User: The target is ATP synthase subunit E from Anaerococcus, possibly just one domain of it, and the binder is a 67-residue minibinder.

Target sequence: MNNLDLILQSIKDKANKEENQILEAAKAEAKTILEDMNKKAKAEAEKITADAKKEAELILSNEKVSAKRQARDIIISGKNEVIDDVIKRLEYHLKKMDANSYKKYVLNTIKNSQIKRGEVLLEESFKDIFTYKEMENFTIIDESVDEGFIVRDGKVEYDNRFSSLIKYKIDDIKKQISDSLFK

Starting design: DSSSLSPAEFRAVVIIVMALSPGASKEDKKELKKLVEEAKESGGDEEVVEKIFKLIVKVFIDNSSLQ

How does the design sit?

Expert: All structures and outcomes here are computed predictions, untested by experiment. Residues numbered up to 67 are the binder's; higher numbers are the target's. Binder helix 1 lies against Val86, Ile173 and Ile177, while helix 3 runs from Leu90 to Tyr105. The tail reaches the target's strands, placing Leu66 beside Val151 and Tyr158.

User: The first round is Ser3→Tyr/Val57→Ser/Phe60→Val/Ser64→Asn. Which is predicted to bind more strongly, this or the starting baseline?

Expert: Ser3 makes a backbone hydrogen bond to Arg89. In helix 3, Val57 touches His93 and Leu94, and Phe60 meets Leu94, Tyr105, Phe162 and Leu165. Ser64 contacts Tyr105 and hydrogen-bonds to Thr109 and Asn112. The baseline is predicted to bind more strongly. The variant cannot be placed reliably; lost hydrophobic bulk may matter, but no swap can be singled out.

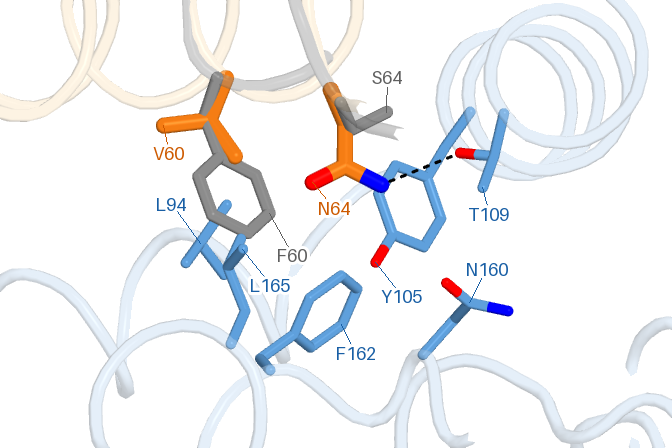
Ser64→Asn and Phe60→Val near Leu94, Tyr105, Thr109 and Phe162, with old side chains gray, new ones orange and target residues blue. In every panel, a dashed line is a polar contact in that particular model; only those that persist from model to model count as bonds in the text.

User: Is Ala19→Thr an upgrade?

Expert: Ala19, in helix 1, grazes Asp172, Ile173 and Gln176. The swap is predicted to be a sideways move. Threonine settles against Asp172 and Ile173, apparently fitting without adding much.

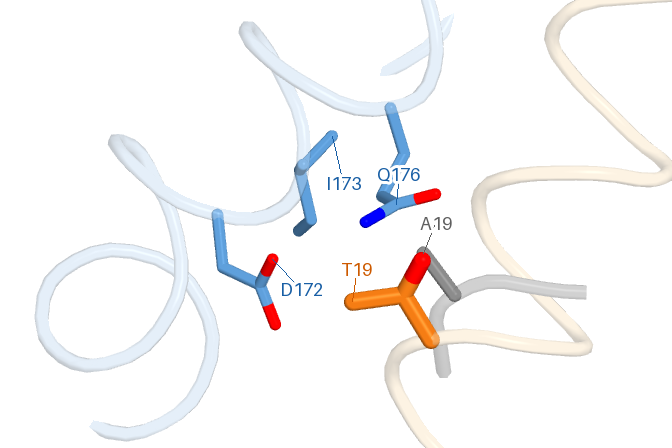
Ala19→Thr beside Asp172, Ile173 and Gln176.

User: What is the verdict on Phe53→Leu?

Expert: Phe53, in helix 3, rests on Arg89, Leu90 and His93. The verdict is unfavourable; predicted binding goes down. Leucine loses Leu90, and the binder's N-terminal loop releases Arg89, which forms salt bridges with Glu46 and Glu50 instead. These seem not to compensate for the ring's reach.

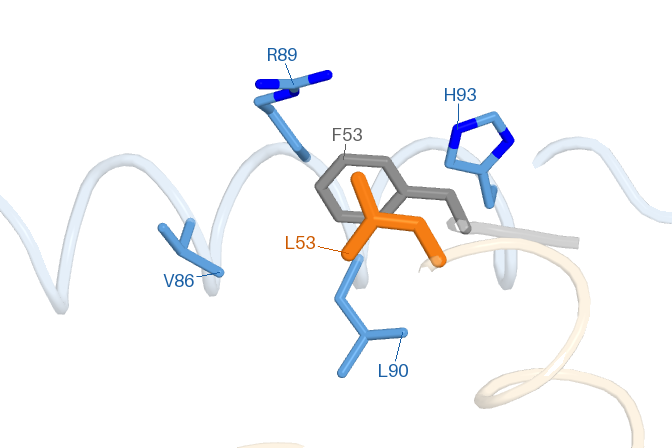
Phe53→Leu with Val86, Arg89, Leu90 and His93.

User: How would you characterise Leu66→His?

Expert: Leu66 nestles among Thr109, Ser113, Ile115, Phe149, Val151 and Tyr158. Predicted binding is impaired. Histidine finds no lasting partner, and the backbone bonds from Ser65 and Gln67 to Asn160 disappear. A polar ring probably suits this largely hydrophobic pocket poorly.

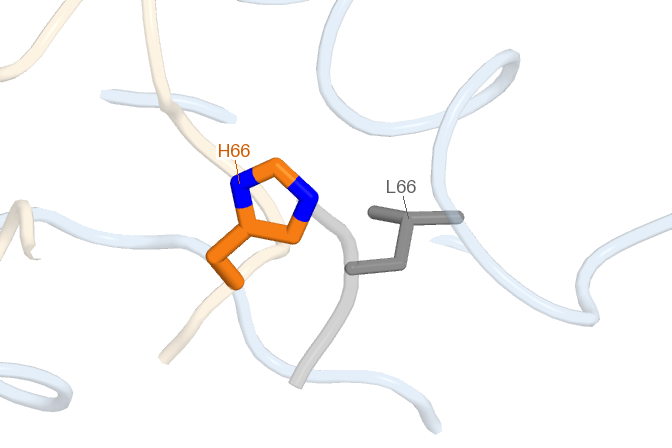
Leu66→His, with the old binder laid onto the new pose and no target residue close enough to draw.

User: Does Glu9→Gln/Phe60→Ala/Ile61→Val/Ser65→Glu compromise predicted binding?

Expert: Glu9, in helix 1, touches Val86 near the like-charged Asp85. Phe60 fills the patch around Leu94 and Phe162, neighbouring Ile61 meets Met97, Ser101, Lys104 and Tyr105, and Ser65 bonds to Asn160. Yes, predicted binding is severely compromised, and no dependable pose emerges. Removing the Phe60 ring is a plausible cause, though it is not isolated.

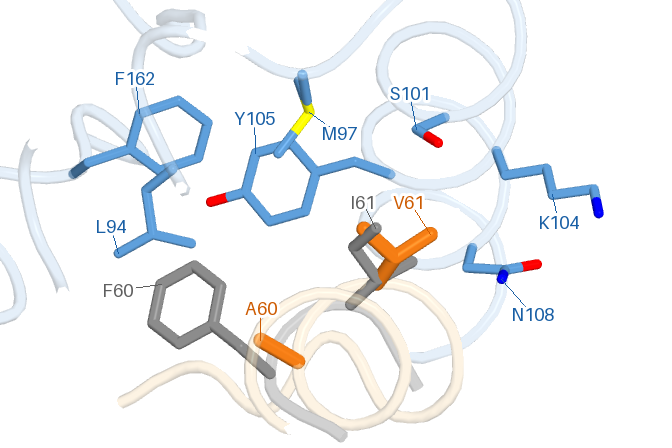
Ile61→Val and Phe60→Ala near Leu94, Met97, Tyr105 and Phe162.

User: Rank Ser3→Tyr/Ala12→Val/Ile61→Phe/Gln67→Phe against the baseline.

Expert: Ser3 and Gln67 make backbone bonds to Arg89 and Asn160, respectively. Ala12, in helix 1, skims Val82, Val86 and Ile177, and Ile61 lies between Met97 and Tyr105. The baseline appears far stronger in the predictions. The variant's placement is uncertain; all the swaps add bulk, so crowding is possible.

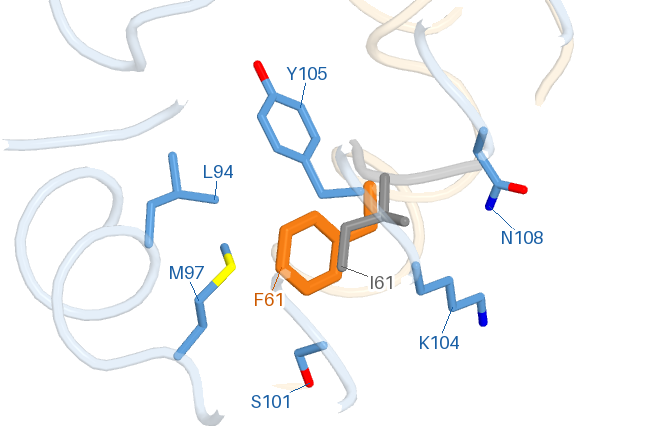
Ile61→Phe amid Met97, Ser101, Lys104 and Tyr105.

User: Would Ser21→Phe be an upgrade?

Expert: Ser21 sits in the loop after helix 1, without a stable target partner. Yes, it is a predicted upgrade and joins the baseline. Phenylalanine has no stable partner either, so its contacts do not explain the gain. Elsewhere, Asp62 and Ser65 engage Asn112, Ser64 trades its Thr109 hydrogen bond for packing, and Leu5 slips from Arg89.

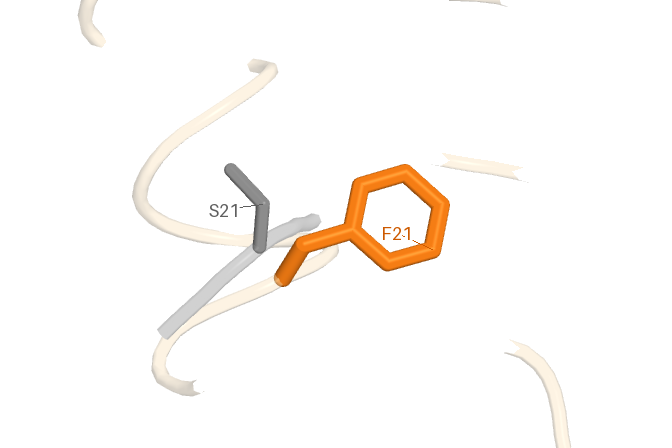
Ser21→Phe, with no target residue near enough to draw.

User: What verdict would you give Val57→Ala?

Expert: Val57 leans on His93 and Leu94. Unfavourable; binding is expected to fall. Alanine only brushes Leu94, and Phe60 loses Tyr105. Valine's branches probably fill space that a lone methyl leaves empty.

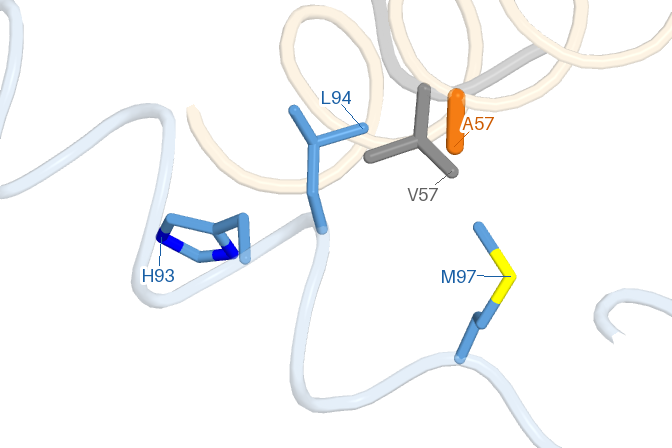
Val57→Ala facing His93, Leu94 and Met97.

User: Characterise the outcome of Asp62→Glu.

Expert: Asp62, at the end of helix 3, bonds to Asn112 through the backbone. Predicted binding is essentially unchanged. Glutamate merely grazes Asn108 and Asn112, suggesting that bond is dispensable.

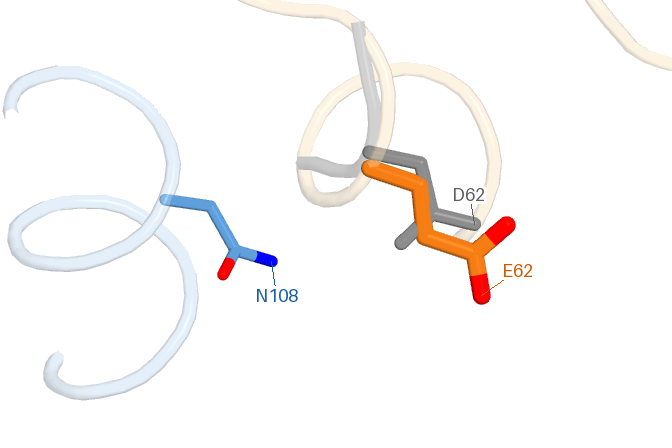
Asp62→Glu near Asn108.

User: Does Phe53→Leu compromise predicted binding now that the baseline carries Phe21?

Expert: The ring still covers Arg89, Leu90 and His93. Yes, predicted binding drops sharply. Leucine keeps only His93, and Ser3 loses its bond to Arg89. Leu90 is lost in both backgrounds, supporting a need for the larger side chain.

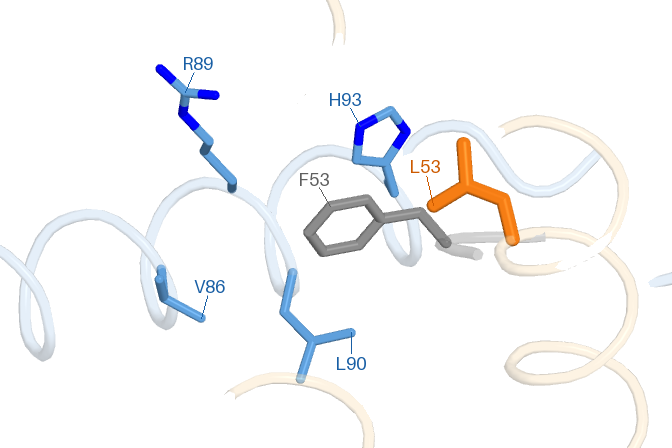
Phe53→Leu beside Val86, Arg89, Leu90 and His93.

User: Which is expected to be stronger, Glu50→Leu or the baseline?

Expert: Glu50, in helix 3, has only glancing contact with His93. Neither; they look equivalent in the predictions. Leucine is just as peripheral, so probably buries little. Leu5 regains Arg89, while Asp62 loses Asn112 and Ser64 loses Thr109.

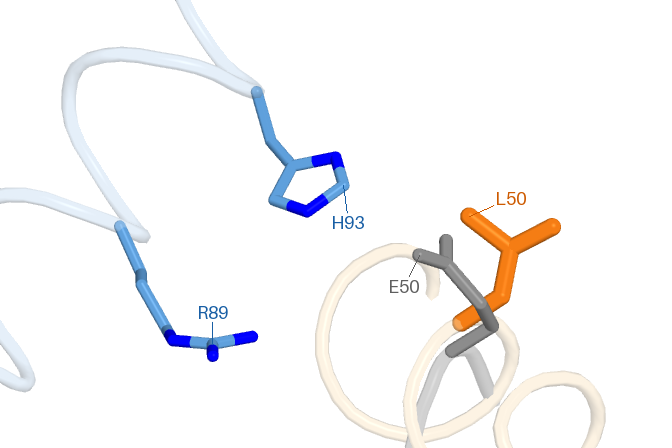
Glu50→Leu near Arg89 and His93.

User: Is Glu50→Tyr an upgrade?

Expert: It replaces the same glutamate at the edge of His93. No, it is a predicted sideways move. Tyrosine makes no persistent target contact, although Ser4 and Leu5 engage Arg89. This position seems too exposed for its chemistry to matter much.

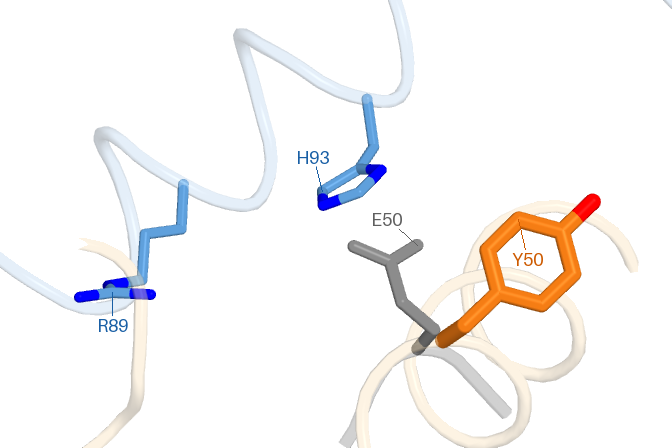
Glu50→Tyr near Arg89 and His93.

User: And the verdict on Ser64→Glu?

Expert: Ser64, in the tail, lies against Tyr105 and Thr109 and makes a backbone bond to Asn112. Unfavourable; modelled binding declines. Glutamate only skims Tyr105 and Asn112, and the neighbouring bonds from Asp62 to Asn112 and Ser65 to Asn160 go. A long, charged side chain may not fit here.

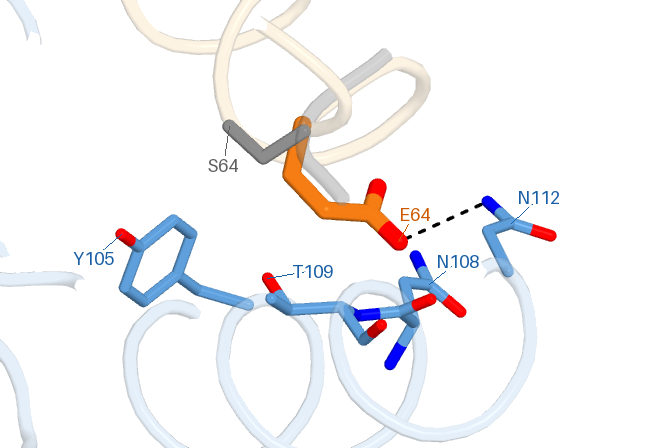
Ser64→Glu with Tyr105, Asn108, Thr109 and Asn112.

User: How does Ile61→Asp come out?

Expert: Ile61 is surrounded by Met97, Ser101, Lys104 and Tyr105. Predicted binding is heavily impaired, with no trustworthy pose. Despite the nearby lysine, burying a charge in place of hydrophobic packing is probably costly.

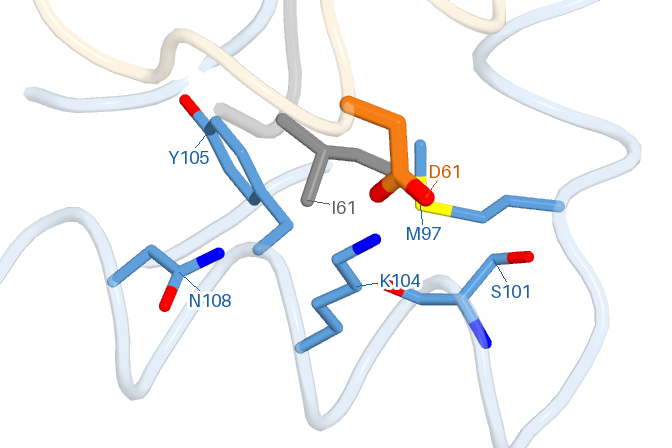
Ile61→Asp amid Met97, Ser101, Lys104 and Tyr105.

User: Tell me whether Leu5→Met compromises modelled binding.

Expert: Leu5, in the N-terminal loop, now hardly reaches Arg89. The swap strengthens predicted binding and is carried forward. Methionine rests against Arg89, although Asp62 loses its Asn112 bond. The longer, flexible side chain may lie better along arginine's hydrocarbon stem.

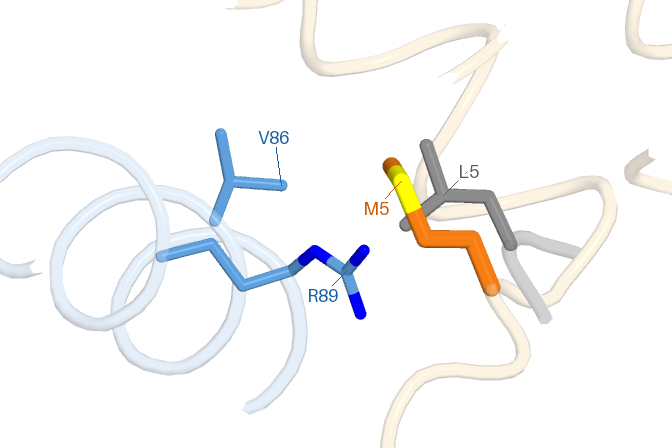
Leu5→Met beside Val86 and Arg89.

User: Rank Glu9→Gln/Ala12→Ile/Ala19→Thr/Ile61→Val against that baseline.

Expert: Glu9 touches Val82 and Val86 near Asp85, Ala12 grazes both valines, and Ala19 meets Ile173. Ile61 retains its site between Met97 and Tyr105. The variant is predicted to be stronger and becomes the baseline.

Gln9 hydrogen-bonds to Asp85, Ile12 reaches Val86 and Ile177, and Thr19 adds Asp172. Val61 keeps Lys104 and Tyr105 and gains a backbone bond to Asn108, while Val13 and Ile16 lose Val86. Relieved repulsion and fuller packing could both help, but credit cannot be divided. Gln9 and Val61 also accompanied Phe60→Ala earlier, which adds suspicion to that swap.

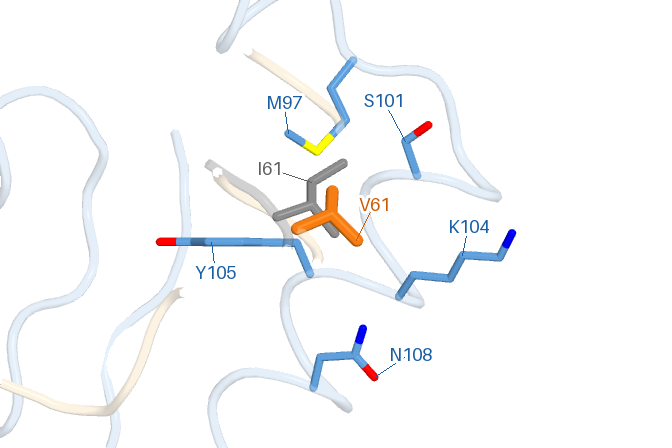
Ile61→Val near Met97, Lys104, Tyr105 and Asn108.

User: Is Ser64→Gly an upgrade?

Expert: Ser64 still contacts Tyr105, Thr109 and Asn112. No, the predicted move is sideways. Glycine just brushes Tyr105 and Thr109, and the Gln9 and Ser65 hydrogen bonds go, while Val57 and Phe60 gain packing. Given the glutamate result, staying small may matter more than keeping the hydroxyl.

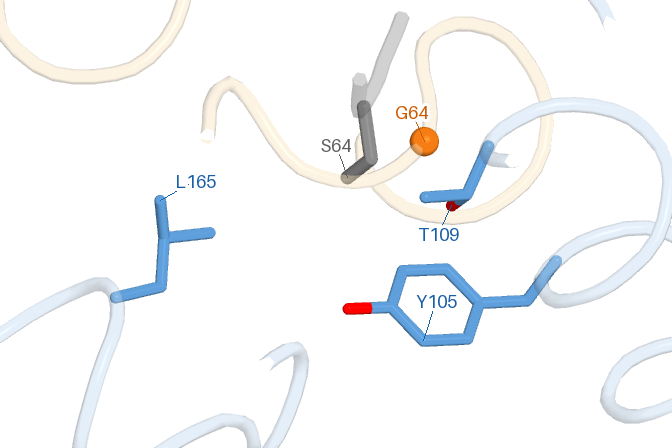
Ser64→Gly with Tyr105, Thr109 and Leu165.

User: What is your verdict on Val13→Leu?

Expert: Val13, in helix 1, is now only lightly in touch with Val86. Favourable; predicted binding goes up, and the swap is kept. Leucine contacts both Val86 and Leu90, its extra length probably filling a hydrophobic gap.

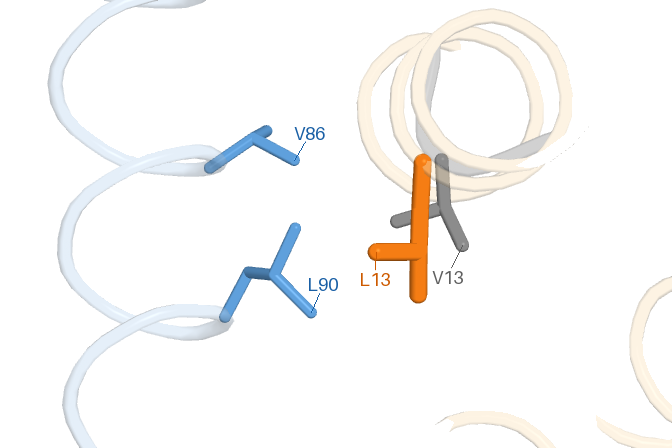
Val13→Leu facing Val86 and Leu90.

User: Which design is best overall?

Expert: The one carrying Leu5→Met/Glu9→Gln/Ala12→Ile/Val13→Leu/Ala19→Thr/Ser21→Phe/Ile61→Val. Its interface is confidently modelled, and it is predicted to bind far better than the start.

Final design: DSSSMSPAQFRILVIIVMTLFPGASKEDKKELKKLVEEAKESGGDEEVVEKIFKLIVKVFVDNSSLQ

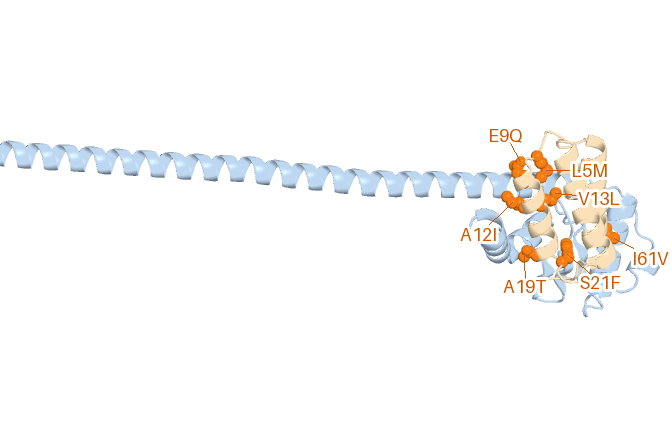
The final complex, with the target pale blue, the binder pale orange and side chains that differ from the start as orange spheres.

User: So what does this target want from a binder?

Expert: The predictions favor well-fitted hydrophobic side chains. On helix 3, that means an aromatic at 53 over Leu90 and His93, valine rather than alanine at 57, and isoleucine or valine at 61 against Tyr105. Phe60 also looks worth keeping, though it is never changed alone. The tail favors leucine at 66 in the pocket by Val151 and Tyr158, and a small residue at 64.

At the other end, the predictions favor Met5 against Arg89 and Leu13 reaching Val86 and Leu90. Ile12 and a neutral Gln9 beside Asp85 are supported only as part of a group, and Phe21 helps for unclear reasons. Positions 19, 50 and 62 tolerate the swaps tried. Avoid shrinking 53 or 57, putting an acid at 61 or 64, and placing a polar ring at 66.